# Editing a minibinder against a MarR family regulator

The target is a MarR family transcriptional regulator from Actinomycetes.

Target sequence: MRIARLVRADSSAEIAPHLYSVLTQLEHQPRTATQLADRDRVSGPAMTRTINALQRLDYVSRSADPDDGRHVIVSLTPEGAKTLRRVKRNRDAWMASRLEKLSDQELTVLAEAARILHKIQEE

Starting binder: QSPSIRRAIKPFNGVIEVLDGYKARYYSRIVDDTDDDDDDDEEIEEEAEEAFEEAMAENLELGLFYALLSILKSIA

This is the structural model for those sequences.
Amino acid sequence: MRIARLVRADSSAEIAPHLYSVLTQLEHQPRTATQLADRDRVSGPAMTRTINALQRLDYVSRSADPDDGRHVIVSLTPEGAKTLRRVKRNRDAWMASRLEKLSDQELTVLAEAARILHKIQEE
Amino acid sequence: QSPSIRRAIKPFNGVIEVLDGYKARYYSRIVDDTDDDDDDDEEIEEEAEEAFEEAMAENLELGLFYALLSILKSIA
């Protein structure tokens, strides 16, 4: 069996998409597991599995909601925050390296295509 | 980086985010169809990637986002 990681060019530097999505949601504030699941449009069990994986990596921690002790609050750890910054920096650098090879006209055309696709998706 | 590139990075990172969102939802569907709680995350991730690739052939919107990303990858 071969591990096929289509989301990573370097297996040591990237994380799976469902893990990355949770880290980005936690960048500026803690969130409940329910808020994370709702935002990602995934089931509670799938989000629990994702949070468990992130906790095993030491990227997130769980705590009780001080306003409602029945809710679980998920927060970035220092290692999770460090990893998130590194992955974001690497993605930006990869993108910039591609875009800087384009002429101004080509960049404008592709950026417009991206904007149109996002507009269509919102409908 | 030039100002043009800085303004353009965001919509293209958004393309990656859309594709990642689809992959995360396929991951969730496979988890929901599995009654096994073990540490098969890598197998689930691989199956989700295969499901995502099949969906691109059937979903025009998804296929267009992927085609744009593929163009960016080919520039190297």

All structures and binding effects described here come from computed models of the complex, not from measurements.

## Round 1: isoleucine in place of Glu42, leucine in place of Phe65, histidine in place of Leu68

On binder helix 3, Phe65 lies against target Leu117, His118 and Gln121, and Leu68 against target Ala114. Glu42, on helix 2, has no regular partner. The variant is predicted to bind far worse than the starting design, which remains the baseline. No reliable pose emerges, although a polar histidine may be a poor match for this largely nonpolar patch.

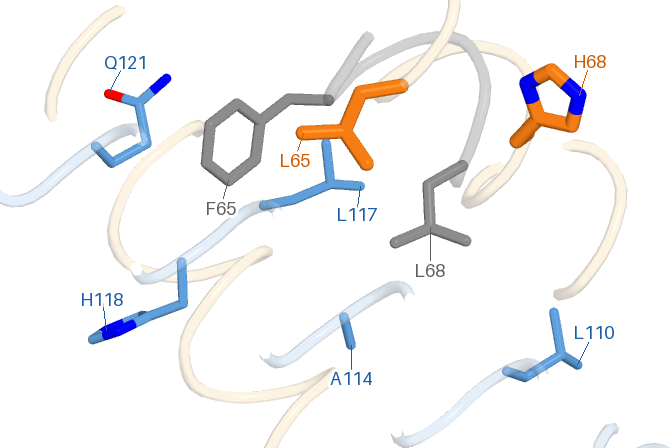
Leucine in place of Phe65 and histidine in place of Leu68, with old side chains gray, new ones orange and target residues, including Ala114 and Leu117, blue. Only one of the repeated predictions is pictured each time, with dashes for its possible hydrogen bonds; the discussion ignores those that don't recur across predictions.

## Round 2: asparagine in place of Pro11, tyrosine in place of Lys23, methionine in place of Phe65

On helix 1, Pro11 makes a backbone hydrogen bond to target His118, and Lys23 touches target Pro17. Phe65 covers target Leu117, His118 and Gln121. Predicted binding is far better, and all three edits enter the baseline.

Asn11 hydrogen-bonds to the target's Ala111 backbone and touches its Ala114 and Arg115. Tyr23 spans target Pro17 and His18, while Met65 retains target Leu117 and Gln121. Removing a helical proline and adding a ring could both help, but neither is tested alone.

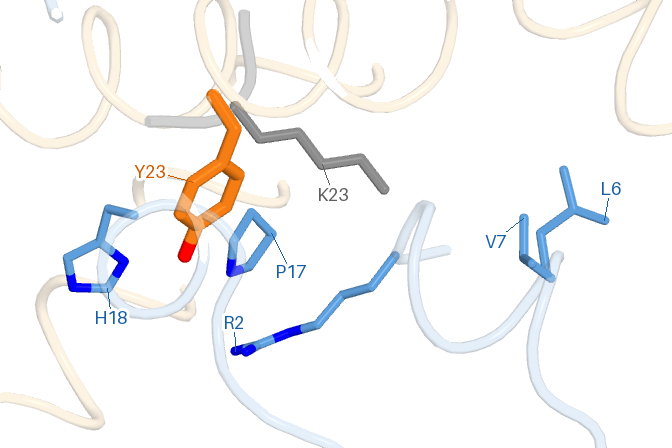
Tyrosine in place of Lys23, with target Pro17 and His18.

## Round 3: proline in place of Asn11 and Tyr22, leucine in place of Tyr27

Asn11 hydrogen-bonds to the target's Ala111 backbone and Tyr22 to its Gln121, while Tyr27 meets target His18. This design is predicted to bind far worse and cannot be placed reliably. Two prolines, unable to donate backbone hydrogen bonds, probably disrupt helix 1.

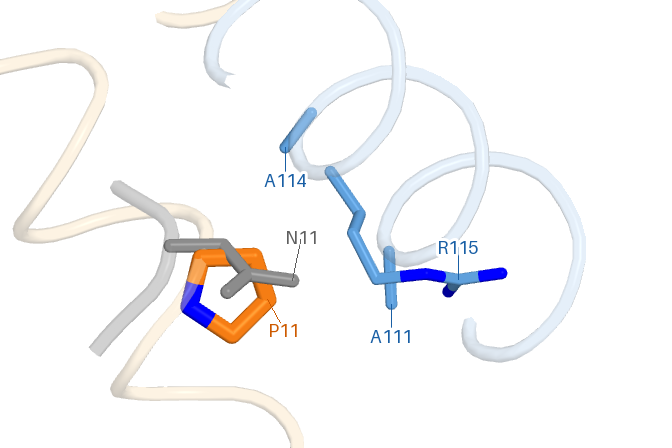
Proline in place of Asn11, with target Ala111, Ala114 and Arg115.

## Round 4: methionine in place of Tyr23, tyrosine in place of Phe52, valine in place of Ile71

Tyr23 contacts target Pro17 and His18, Phe52 (helix 2) target Ile3, and Ile71 (helix 3) target Leu110. The prediction is for worse binding. Tyr52 keeps its partner, but Met23 loses target His18 and Val71 only grazes target Leu110. Reduced coverage at either site may be responsible.

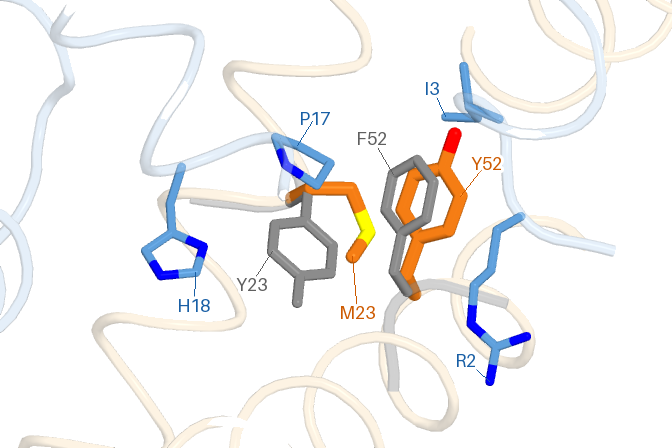
Methionine in place of Tyr23 and tyrosine in place of Phe52, with target Ile3, Pro17 and His18.

## Round 5: tryptophan in place of Tyr23, asparagine in place of Leu72, threonine in place of Ile75

Tyr23 rests on target Pro17 and His18. Late in helix 3, Leu72 meets target Trp94, Met95 and Leu99, and Ile75 target Arg98, Lys101 and Leu102. The edited binder is predicted to bind worse. Trp23 preserves both contacts, whereas Asn72 touches only target Arg98 and Thr75 has no lasting partner. Polar groups seem ill suited to this hydrophobic stretch.

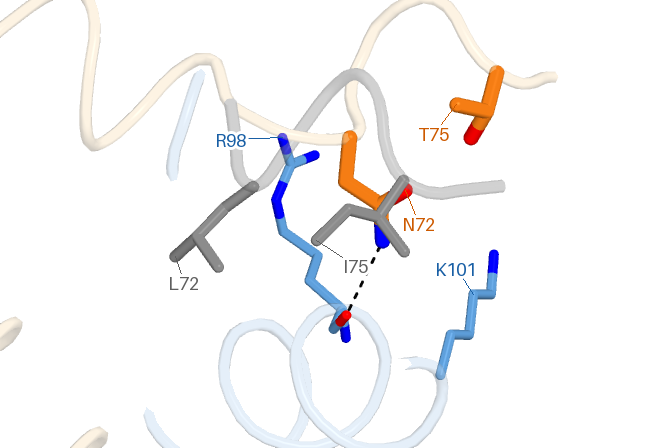
Asparagine in place of Leu72 and threonine in place of Ile75, with target Arg98 and Lys101 and the old binder overlaid on the new pose.

## Round 6: methionine in place of Ser4, threonine in place of Tyr27, tyrosine in place of Glu49

Ser4 brushes target Leu107, and Tyr27 touches target His18. Glu49, on helix 2, hydrogen-bonds to the target's N-terminal backbone and forms a salt bridge with its Arg2. Modelled binding is worse. Met4 reaches target Asp104 and Leu107, and Thr27 keeps its partner, but Tyr49 cannot form the salt bridge. That loss may contribute, as may the loss of binder Ser28's hydrogen bonds to target Ser43.

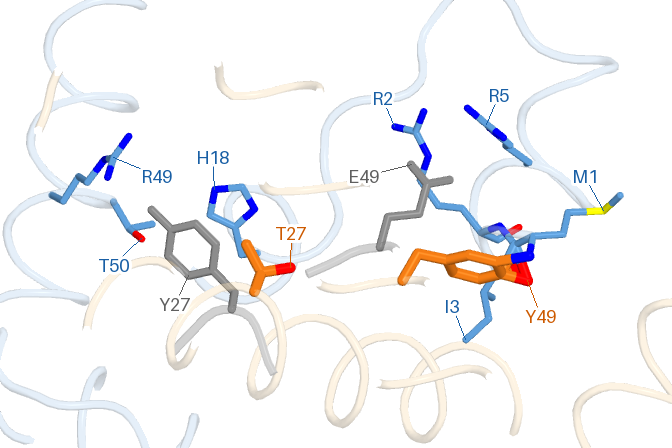
Tyrosine in place of Glu49 and threonine in place of Tyr27, with target Met1, Arg2 and His18.

## Round 7: leucine in place of Phe12 and Lys73, isoleucine in place of Tyr27

Phe12 sits among target Met95, Leu110 and Ala114. Tyr27 meets target His18, and Lys73 target Leu6 and Trp94. The combination is predicted to bind far worse. Leu12 trades target Leu110 for Leu99, and the other two keep their partners. Losing two aromatic rings might matter, but the contacts do not explain so large a drop.

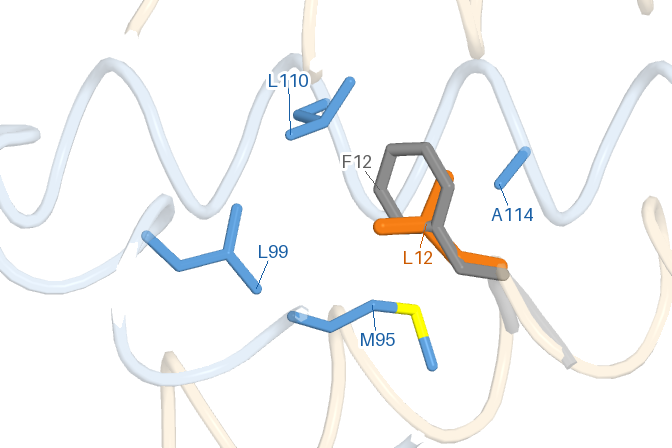
Leucine in place of Phe12, with target Met95, Leu99, Leu110 and Ala114.

## Round 8: methionine in place of Phe12, lysine in place of Tyr66, isoleucine in place of Leu68

Phe12 touches target Met95, Leu110 and Ala114; Tyr66, target Met1 and Leu6; and Leu68, target Ala113 and Ala114. Worse binding is predicted. Met12 lets go of target Ala114, while Lys66 and Ile68 make only glancing contacts, suggesting looser nonpolar packing on both helices.

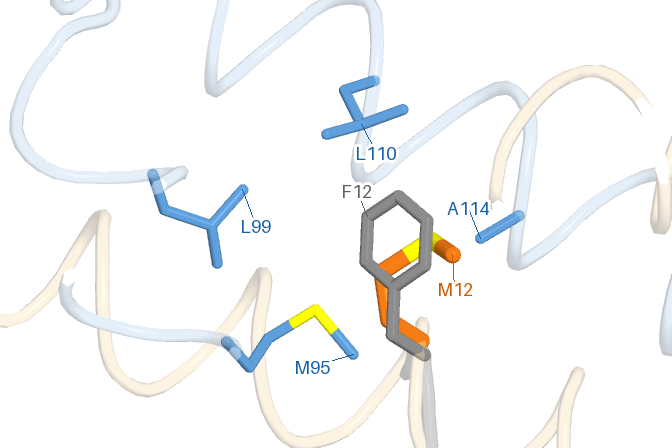
Methionine in place of Phe12, with target Met95, Leu110 and Ala114.

## Round 9: methionine in place of Phe12, phenylalanine in place of Ala24, leucine in place of Phe52

Phe12 contacts target Met95, Leu110 and Ala114. Ala24, on helix 1, touches target His18, and Phe52 target Ile3. This variant is predicted to bind better and becomes the baseline, with all three edits.

Phe24 reaches target His18, Val22, Asp40, Val42, Met47 and Thr50, apparently filling a pocket too deep for alanine. Met12 gives up target Ala114 and Leu52 only skims target Ile3, so the new ring is the likeliest source of the gain, though no variant isolates it.

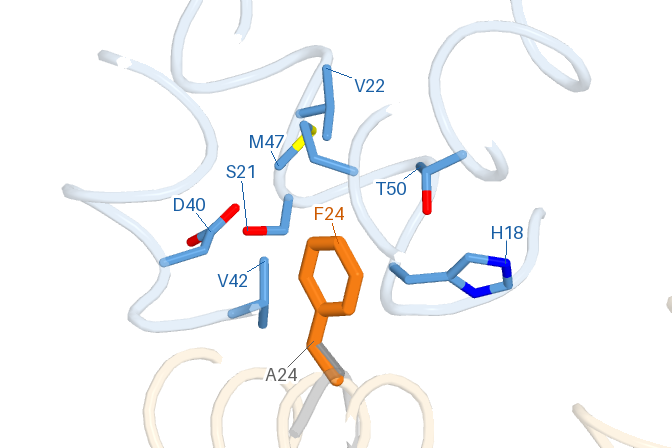
Phenylalanine in place of Ala24, with target His18, Val22, Val42 and Met47.

## Round 10: methionine in place of Ile16, alanine in place of Asp33, leucine in place of Glu61

On helix 1, Ile16 touches target Val7 and Asp33 has no consistent partner. Glu61, on helix 3, meets target Ile120 and hydrogen-bonds to target Gln121. Predicted binding is essentially unchanged, so the baseline stands. Met16 adds target Met95, Ala33 stays free, and Leu61 adds target Leu117, perhaps offsetting the lost hydrogen bond.

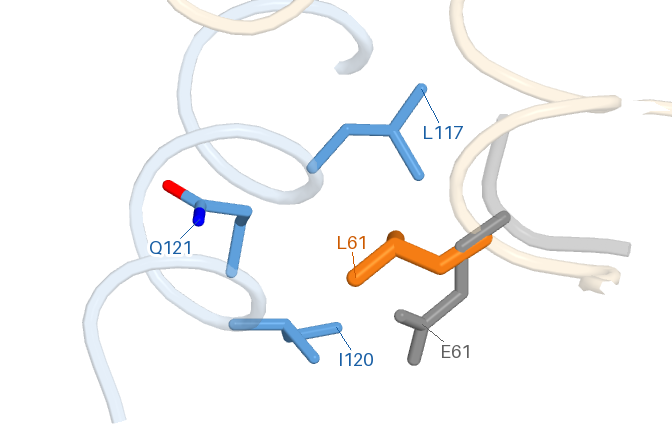
Leucine in place of Glu61, with target Leu117, Ile120 and Gln121.

## Round 11: methionine in place of Ile16, arginine in place of Gly21, leucine in place of Ile75

Ile16 meets target Val7, Gly21 lacks a regular contact, and Ile75 lies along target Arg98, Lys101 and Leu102. The design is predicted to bind about equally well and is not kept. Met16 adds target Arg91, and Arg21 hardly engages. Leu75 keeps the same neighbours, suggesting that either aliphatic side chain fits.

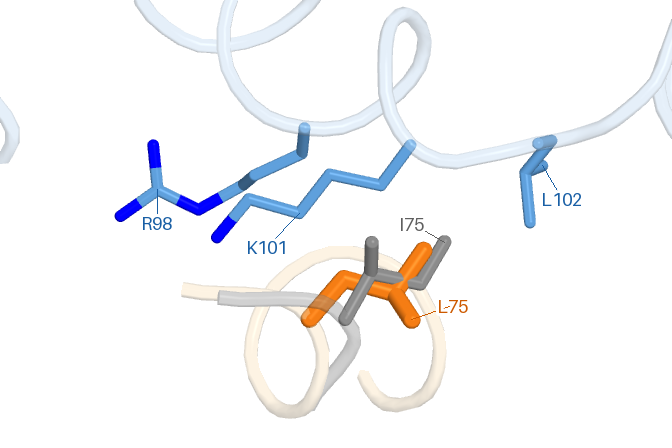
Leucine in place of Ile75, with target Arg98, Lys101 and Leu102.

## Round 12: valine in place of Ile5 and Arg25, histidine in place of Tyr66

Ile5 contacts target Ala96, Leu99, Glu100 and Leu107. Arg25 abuts the like-charged target Arg41, and Tyr66 touches target Met1 and Leu6. Computed binding stays level, and the baseline holds. Val5 retains its partners, and His66 exchanges target Met1 for Ile3. Val25 sheds both the repulsion and most of the contact, effects that may cancel.

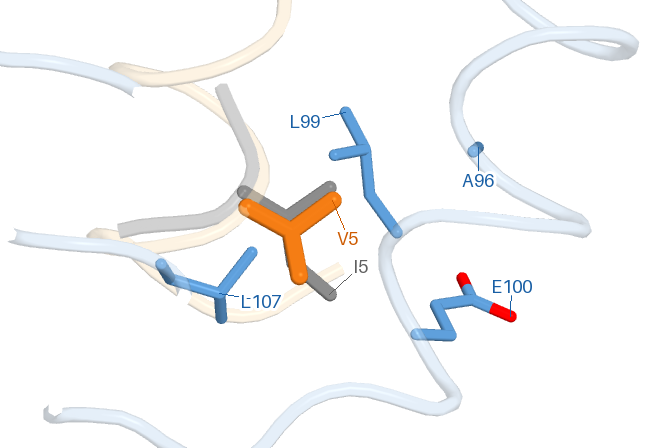
Valine in place of Ile5, with target Ala96, Leu99, Glu100 and Leu107.

## Round 13: proline in place of Gly14, phenylalanine in place of Tyr23, valine in place of Leu72

Gly14 grazes target His118, Tyr23 covers target Pro17 and His18, and Leu72 meets target Trp94, Met95, Arg98 and Leu99. Little change in binding is predicted, and the edits are dropped. Pro14 settles against target His118, Phe23 keeps both partners, and Val72 adds target Leu110. The hydroxyl of binder Tyr23 appears dispensable.

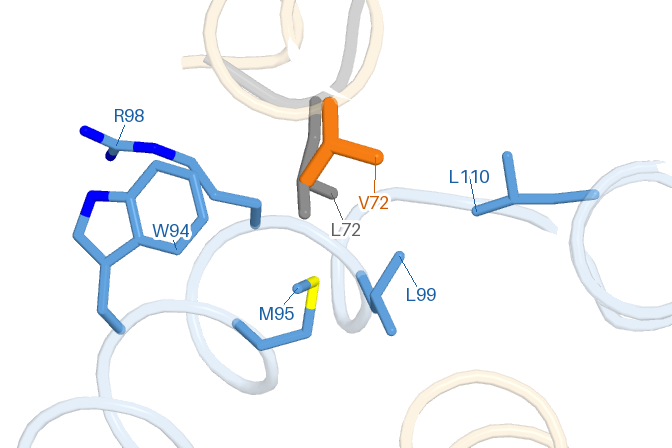
Valine in place of Leu72, with target Trp94, Met95, Leu99 and Leu110.

## Round 14: tyrosine in place of Ala8, lysine in place of Asp32, methionine in place of Ser70

On helix 1, Ala8 touches target Leu99 and Asp32 hydrogen-bonds to target Ser43. Ser70 brushes target Leu6. The result is predicted to bind worse. Tyr8 adds target Leu110 and Ala111, Lys32 loses the hydrogen bond, and Met70 remains peripheral. The missing bond or crowding by the ring could account for the decline.

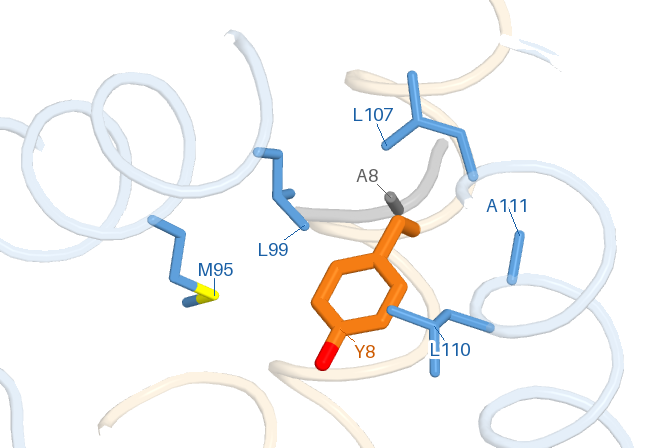
Tyrosine in place of Ala8, with target Leu99, Leu110 and Ala111.

## Round 15: leucine in place of Val18, aspartate in place of Val31, arginine in place of Lys73

Val18 contacts target His118 and Gln121; Val31, target Pro45, Ala46 and Arg49; and Lys73, target Leu6 and Trp94. Binding is predicted to be far worse. Leu18 keeps its partners, but Arg73 loses target Trp94. Asp31 retains only target Arg49, forming a salt bridge as binder Asp41 loses its own. Nonpolar contact may thus be sacrificed merely to relocate a charge pair.

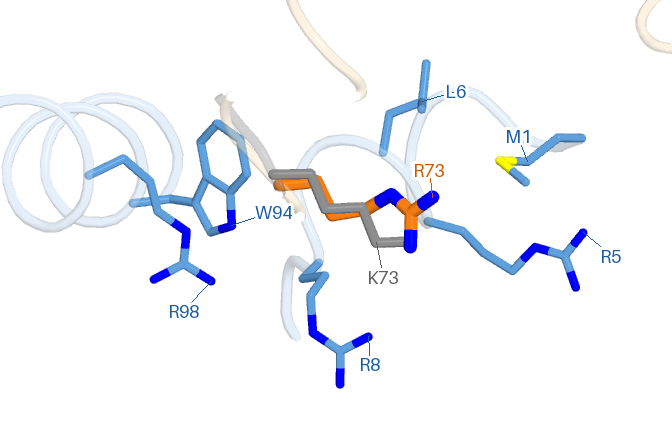
Arginine in place of Lys73, with target Leu6 and Trp94.

## Round 16: glutamine in place of Arg25, tyrosine in place of Glu49, aspartate in place of Glu61

Arg25 adjoins target Arg41, Glu49 hydrogen-bonds to the target's Arg2 backbone, and Glu61 engages target Ile120 and Gln121. Predicted binding is comparable, leaving the baseline as it is. Tyr49 lies against target Arg2, Ala4 and Pro17, possibly compensating for the faint contacts of the shorter Gln25 and Asp61 on the binder.

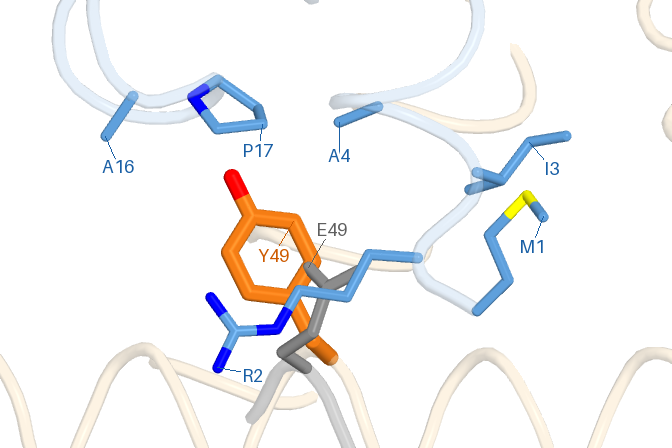
Tyrosine in place of Glu49, with target Arg2, Ala4 and Pro17.

## Round 17: methionine in place of Tyr23, phenylalanine in place of Leu68, alanine in place of Leu72

Tyr23 meets target Pro17 and His18; Leu68, target Ala113, Ala114 and Leu117; and Leu72, target Trp94, Met95, Arg98 and Leu99. The models predict far worse binding. Phe68 adds target Leu110, but Met23 again loses target His18, and Ala72 scarcely reaches target Arg98. A methyl group probably leaves that hydrophobic patch unfilled.

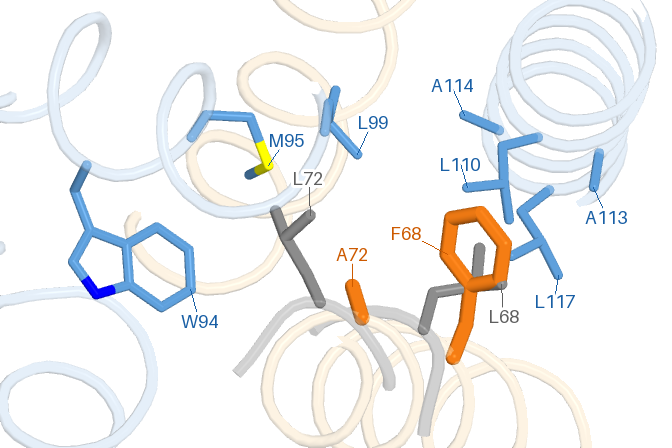
Phenylalanine in place of Leu68 and alanine in place of Leu72, with target Trp94, Met95, Leu110 and Leu117.

## Round 18: leucine in place of Ala8, phenylalanine in place of Leu19, tyrosine in place of Val31

Along helix 1, Ala8 touches target Leu99, Leu19 target Ile3, and Val31 target Pro45, Ala46 and Arg49. The bulkier design is predicted to bind worse. All three positions keep their partners, and Leu8 adds target Leu110 and Ala111. However, binder Ser4 loses target Leu107, and binder Arg7 its salt bridge to target Glu112, hinting that bulk displaces the start of the helix.

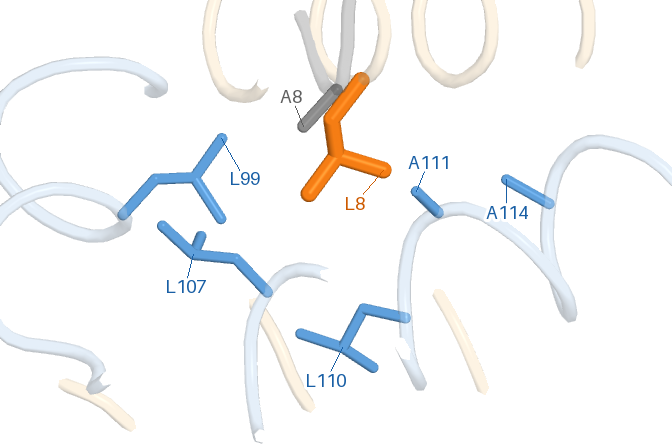
Leucine in place of Ala8, with target Leu99, Leu110 and Ala111.

## The final design and what the target favors

The best design is that of round 9, predicted to bind far better than the start through a confidently modelled interface. It carries Asn11, Met12, Tyr23, Phe24, Leu52 and Met65.

Final binder: QSPSIRRAIKNMNGVIEVLDGYYFRYYSRIVDDTDDDDDDDEEIEEEAEEALEEAMAENLELGLMYALLSILKSIA

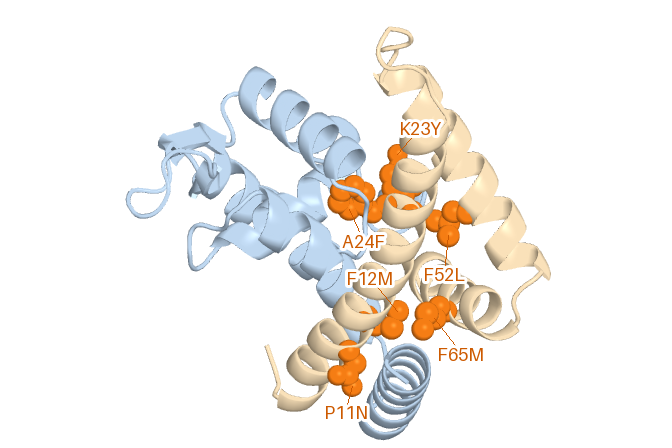
The final complex, with the target pale blue, the binder pale orange and side chains that differ from the start as orange spheres.

Because edits come in groups, preferences at single positions are inferences. On binder helix 1, the predictions favor an aromatic ring at 23 against target Pro17 and His18, phenylalanine at 24 in the pocket around target Val22 and Met47, and asparagine at 11 beside the target's Ala111 backbone. On helix 3, they favor medium-sized nonpolar side chains at 65, 68, 72 and 75, covering the target from Trp94 to Gln121. They also favor keeping the hydrogen bonds of binder Ser28 and Asp32 to target Ser43, and the salt bridge of binder Asp41 to target Arg49.

The predictions disfavor combinations that put bulk at binder position 8, aspartate at 31, prolines at 11 and 22, polar residues at 68, 72 or 75, or alanine at 72. Added size appears to pay only where the target has room for it and neighbouring contacts largely survive.